A nanobody against the thioesterase THEM4

The target was the acyl-coenzyme A thioesterase THEM4 from Chloroflexota, possibly just one domain of it. Its site combined helices, strands and loops, with many arginines and aspartates among a few hydrophobic side chains. All structures and binding effects described here were predicted by computation, not measured.

Target sequence: MTSTPPDAAGGFGESGIDPTLFEQYCFGCGRHNPIGLHLGFARDGDGDDAGVVAYYTPRREDQGFPEVMHGGLLSLLLDEAMGWAMYADRLFAVTAKMELRYRRPVGVESTLTIRARITRQRGRRIEAEATITDEHGVPLVDANALFIRMSPDAEARALASFRASGAA

Starting nanobody (VHH), 118 residues: EVQLQASGGGLVQPGGSLRLSCAASGIISRFSGMSWYRQAPGKQREVVATITRRGSTNYQDSVEGRFTISRDMAKNTVYLQMNSLKPEDTAVYFCNAETLFGPPKDYWGQGTQVTVSS

This is the structural model for those sequences.
Amino acid sequence: MTSTPPDAAGGFGESGIDPTLFEQYCFGCGRHNPIGLHLGFARDGDGDDAGVVAYYTPRREDQGFPEVMHGGLLSLLLDEAMGWAMYADRLFAVTAKMELRYRRPVGVESTLTIRARITRQRGRRIEAEATITDEHGVPLVDANALFIRMSPDAEARALASFRASGAA
Amino acid sequence: EVQLQASGGGLVQPGGSLRLSCAASGIISRFSGMSWYRQAPGKQREVVATITRRGSTNYQDSVEGRFTISRDMAKNTVYLQMNSLKPEDTAVYFCNAETLFGPPKDYWGQGTQVTVSS
């Protein structure tokens, strides 16, 4: 067991999301964004209930109050993870609503585990949840959200856009 | 290398039905999604229906309620049941498979012609 979790999709092997999908400028997952978070995601669990997992160590540049990660960036981590829980299963959707509960302050320089999964699908409405936990598994922030699935052509264009960015 | 083999096209009258099949040479549960596309003469190829690894389906508005995408995991085959066919459904239909995990893979079958005319 390594002492440092992977910080990129390539470090997850076959369970990792295709690393070429991260060759773009998204603030959350884009490798080309020089000030972004550079999140990588992998499958979390097996079977039909599987979600995604990422690890992130907040930098001093991520602070809100001194030594504490900005609450807005915590919401970004959760939104990104829920998005990838859908994208990893070829579901492309737009966030309609997100609700967060900030349970504990999140210190910088302590590695976080971010997990997300789809909880319900009804037609084009997709519900998801995500959590951020510390190295001991203690819940720090929770989220749930409603997403609206894109049309089939919009989904295909979204995926092509990610791939085209990686190919460039 | 996975190969996709589409079949089942043909000539049918308006209101008729056809069932397209897309047989894969590999295990389809490894794909993140499989889709049917169509292309009419002089038009851009468009997505008709998608089915994800977990069975979630998505349909173009013009076919929803008339077409059904499904799969048989044991036969590694994806189907498109097309009911209540209209002249505007006339096109070459293509199947596609793709993955979002591991090395990127994007596979296309040969087209099968569907013609709806009286």

Residues are numbered sequentially along each chain, not by an antibody scheme. Each mutant was built on the best design so far, the incumbent, and compared with it.

T57->L altered a CDR2 residue whose backbone hydrogen-bonded to target R149. The prediction was no real change in binding, so the starting design stayed. Leucine kept the same bond, which probably depended little on the side chain.

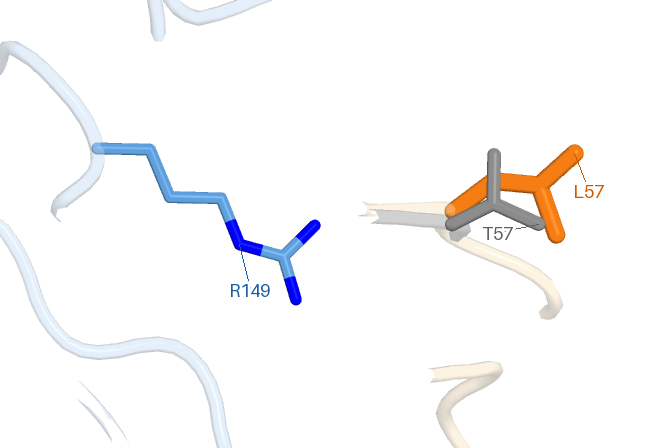
T57->L beside target R149, with the old side chain gray, the new one orange and target residues blue. The close-ups each come from a single predicted structure, whose polar contacts are dashed; only those that persist from model to model count as bonds in the text.

N58->D, also in CDR2, replaced an asparagine that packed against target R149 and P152 and hydrogen-bonded to E155 and the M150 backbone. With it, the binder was predicted to bind far less tightly, and no reliable pose emerged. Aspartate lacks the amide's hydrogen-bond donor and would bring negative charge near E155, a likely double penalty.

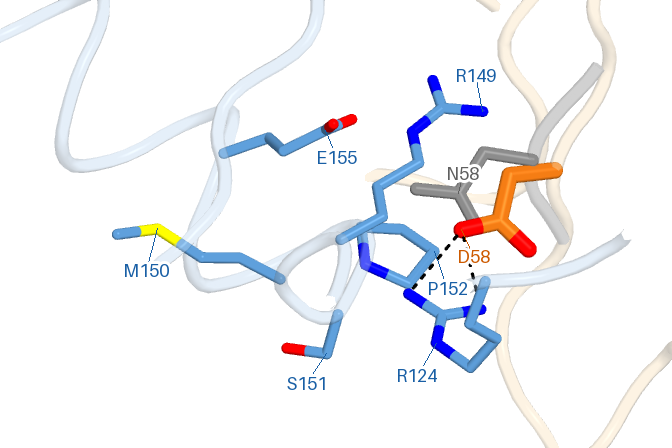
N58->D with target R149, M150, P152 and E155.

R54->K changed a CDR2 arginine that formed a salt bridge with target D89, packed against D48 and D89, and hydrogen-bonded to the D48 and A50 backbones. In predicted binding it was an improvement, and it became the incumbent. Lysine retained all but the A50 bond and sat near the like-charged target R43. Binder T52 also lost its packing on target L91, and binder L100 on target L21, so the contacts did not explain the gain.

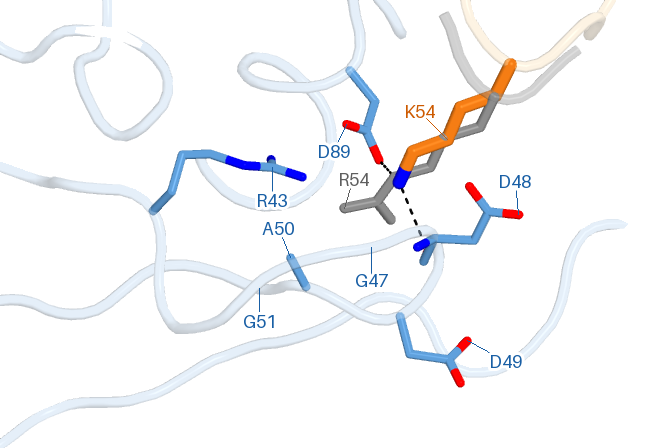
R54->K with target R43, D48, A50 and D89.

T52->Y enlarged a CDR2 residue that rested against target R90 in the new incumbent. The prediction was a sharp drop in binding. The complex could not be modelled with confidence, perhaps because the ring did not fit where threonine had.

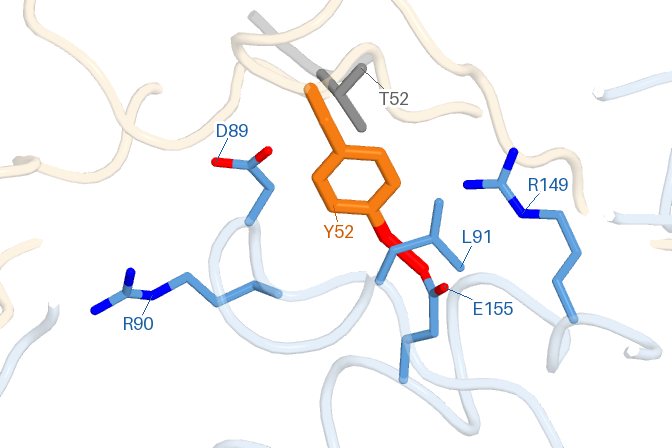
T52->Y with target D89, R90 and L91.

D106->R reversed the charge of a CDR3 residue that only grazed target R163. The binder was expected to hold the target less tightly. The new arginine lay close to R163, where repulsion was a plausible cost, and binder E98 stopped packing against target R90.

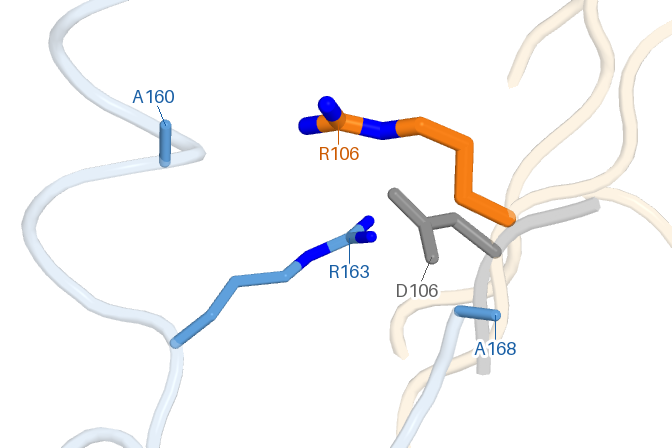
D106->R near target A160, R163 and A168.

N58->F put an aromatic ring in place of the amide that bonded to target M150 and E155. In modelled binding it was a large step backward, with no dependable pose. Phenylalanine could make neither hydrogen bond and may also have been too bulky.

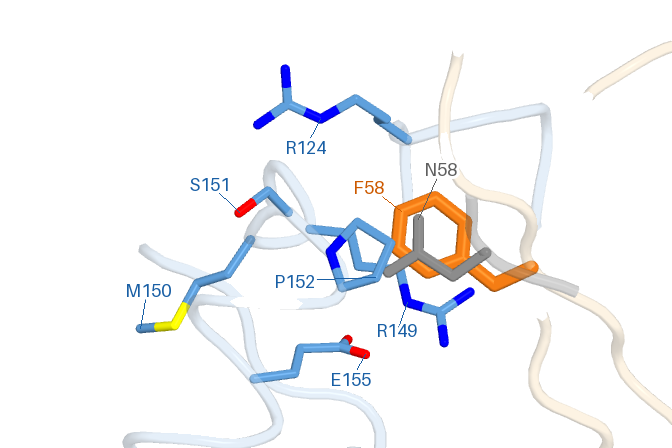
N58->F with target R149, M150, P152 and E155.

Y59->N shrank a CDR2 residue whose backbone hydrogen-bonded to target R124. The predicted effect was weaker binding. Asparagine lost that bond and only brushed target R124 and P152, although binder K54 gained a bond to the target's A50 backbone. The tyrosine ring may have helped hold its own backbone in position.

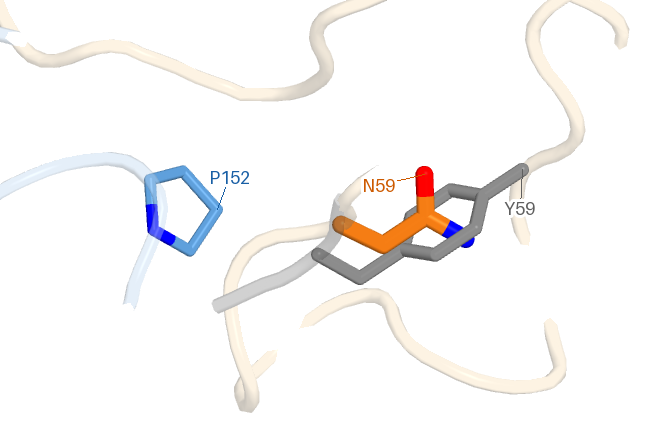
Y59->N near target P152.

S56->R replaced a CDR2 serine that hydrogen-bonded to target Q121 and R149. The binder was predicted to bind much less tightly, and its placement became uncertain. A long, positive side chain was probably a poor substitute for a small hydroxyl beside a target arginine.

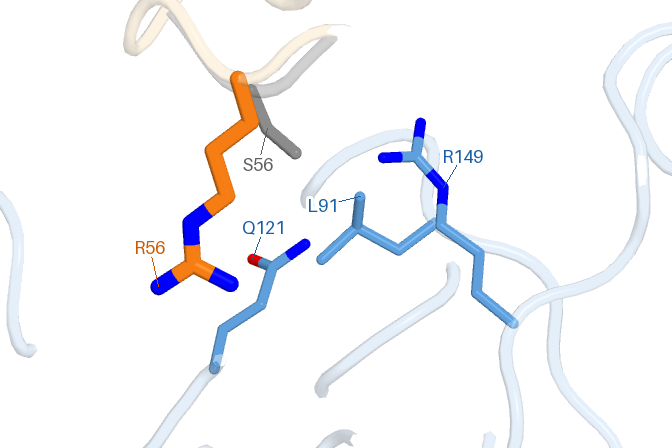
S56->R, laid onto the earlier design's pose, with target L91, Q121 and R149.

N58->S shortened the side chain that reached target R149, M150, P152 and E155. In predicted binding it fell far behind the incumbent. Serine lost both hydrogen bonds and made only glancing contact with R149, P152 and E155, while contacts shifted elsewhere in CDR2 and CDR3. It was polar but apparently too short.

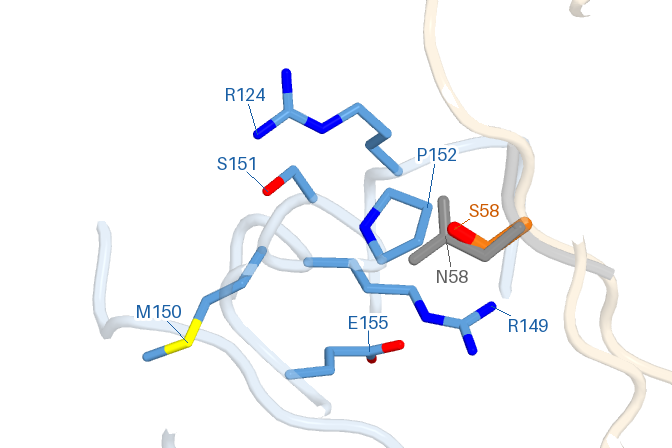
N58->S with target R149, M150, P152 and E155.

N58->Q lengthened by one carbon the amide side chain that linked target M150 and E155. The prediction was a large loss of binding. Glutamine kept the packing and the M150 bond but missed E155, and binder T57 lost its backbone bond to target R149. The position seemed to need asparagine's exact reach as well as its amide.

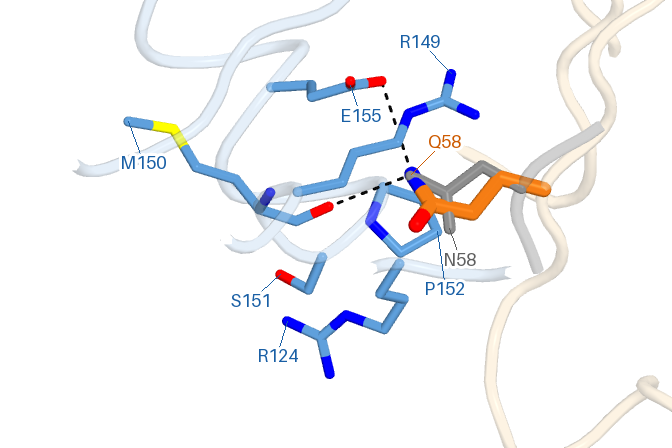
N58->Q with target R149, M150, P152 and E155.

G33->V added a branched side chain in CDR1, where glycine had scarcely touched target R90. With it, the binder was expected to bind far more weakly. Valine packed against R90, but binder T52 and E98 no longer did, suggesting that it crowded an arginine already well accommodated.

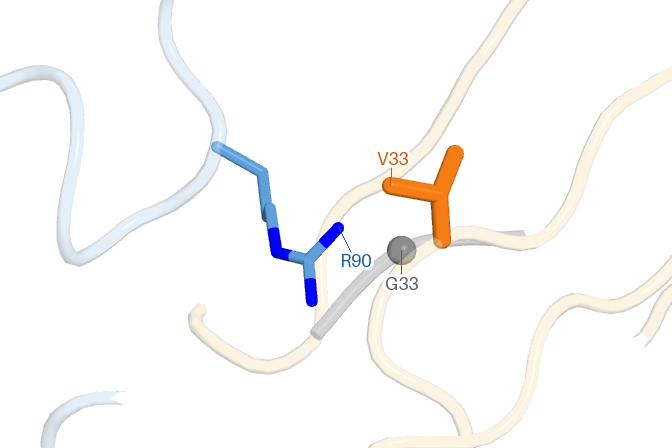
G33->V beside target R90.

P104->S replaced a CDR3 proline that packed against target D18 and R163. For predicted binding this was a step forward, and the mutant became the incumbent, carrying K54 with it. Serine hydrogen-bonded to D18 through its backbone, bonded to R163, and packed against D18 and L21. Binder K105 gained a backbone bond to R163, and binder E98 traded packing on target R90 for L159. Serine offers a backbone NH and a hydroxyl that proline lacks, which probably suited these charged neighbors.

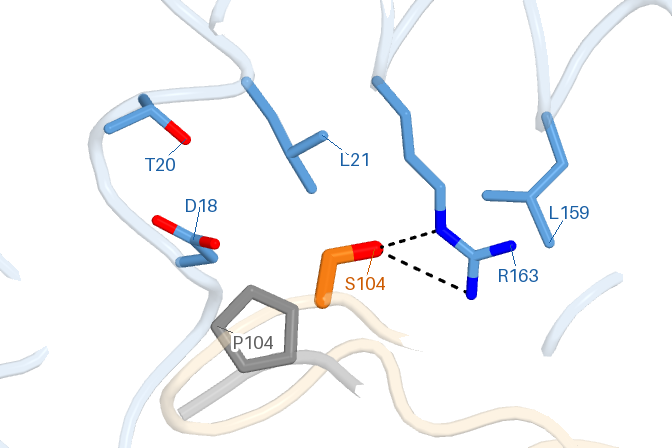
P104->S with target D18, L21, L159 and R163.

F101->K removed a CDR3 ring that lay against target G16, I17, R43 and A88. Predicted binding was essentially unchanged, and the incumbent stayed. Lysine made only faint contact with target D18, so the ring's packing had apparently contributed little overall.

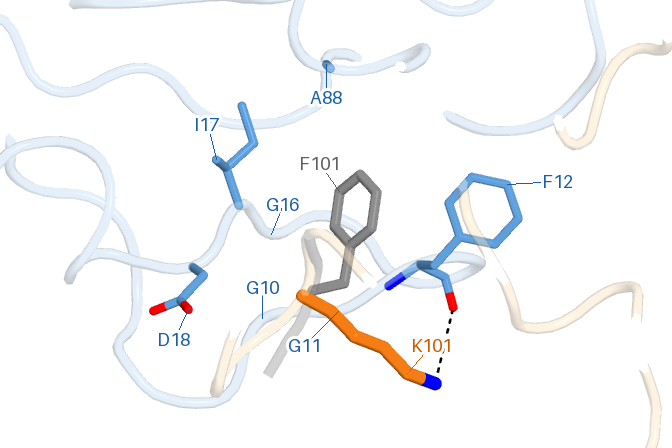
F101->K with target G16, I17, D18 and A88.

F101->D put an acid in place of the same ring, next to target G16, I17, R43 and A88. The binder was predicted to bind more tightly, and D101 joined K54 and S104 in the incumbent. Aspartate packed against G16 and R43 and formed a salt bridge with R43, while binder K54 gained a bond to the target's G47 backbone. Pairing with R43, which neither phenylalanine nor lysine could offer, was the likely benefit.

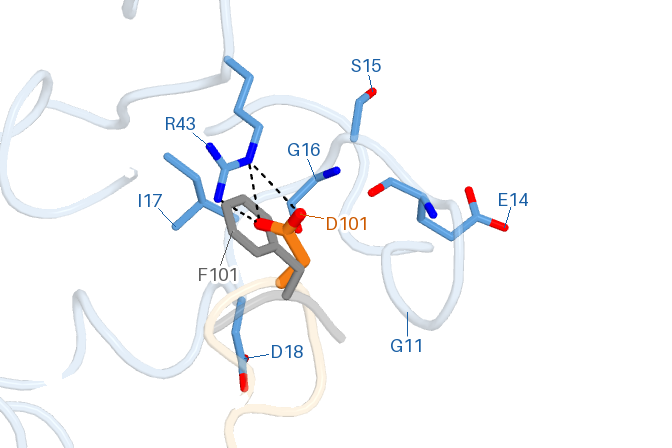
F101->D with target G16, I17, D18 and R43.

S104->K replaced the serine that bonded to target D18 and R163 and touched L21. In computed binding it was a setback. Lysine found no stable contact with the target, and binder D101 lost its packing and its salt bridge to target R43. The long, charged side chain may have unsettled this stretch of CDR3.

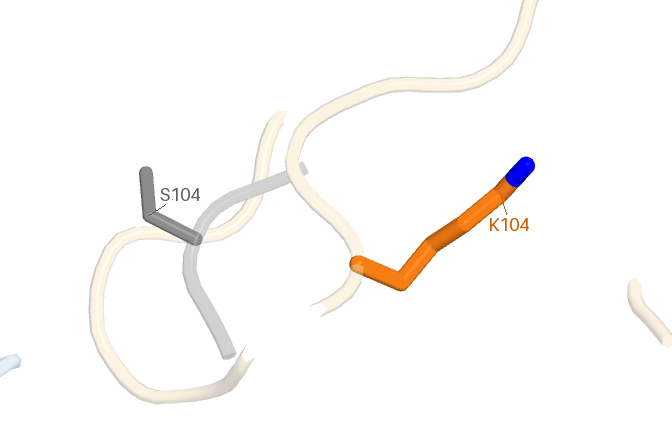
S104->K, with the old binder laid onto the new pose and no target residue close enough to draw.

N58->D was then made in the incumbent carrying K54, D101 and S104, where asparagine still bonded to target M150 and E155 and packed against R149 and P152. The prediction was reduced binding. This time aspartate packed against target R124 and P152 and formed a salt bridge with R124, which apparently did not make up for the two lost hydrogen bonds.

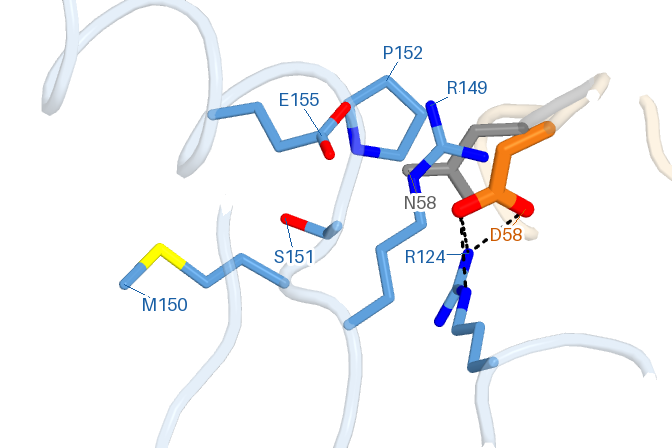
N58->D with target R124, R149, M150, P152 and E155.

The best design overall combined R54->K, P104->S and F101->D. It was predicted to bind far better than the starting nanobody, with a confidently modelled interface.

Final sequence: EVQLQASGGGLVQPGGSLRLSCAASGIISRFSGMSWYRQAPGKQREVVATITRKGSTNYQDSVEGRFTISRDMAKNTVYLQMNSLKPEDTAVYFCNAETLDGPSKDYWGQGTQVTVSS

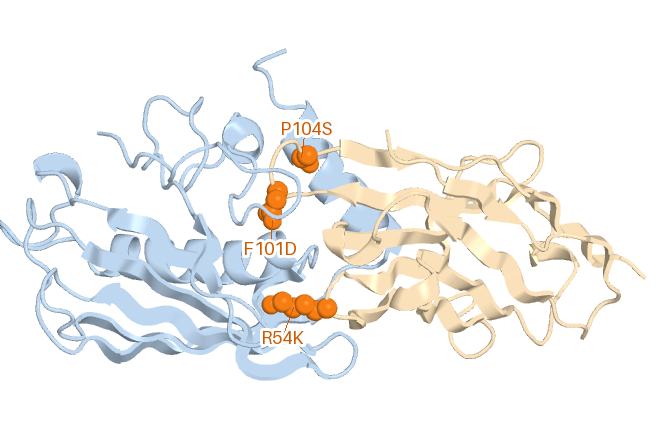
The whole final complex, with the target pale blue, the binder pale orange and side chains that differ from the start as orange spheres.

The predictions favored a binder that met this target with well-fitted polar groups. In CDR2 that meant asparagine at 58 for target M150 and E155, serine at 56 for Q121 and R149, lysine at 54 for D89, and tyrosine retained at 59. Position 57, which bonded through its backbone, tolerated leucine. In CDR3 they favored serine at 104 between target D18 and R163, and aspartate at 101 and 106 facing target R43 and R163. Binder V47, E98 and L100 also contacted the target but were never varied. The changes to avoid were added bulk at binder 33 and 52 around target R90, long positive side chains at binder 56, 104 and 106, and replacement of binder N58, even by a close chemical relative.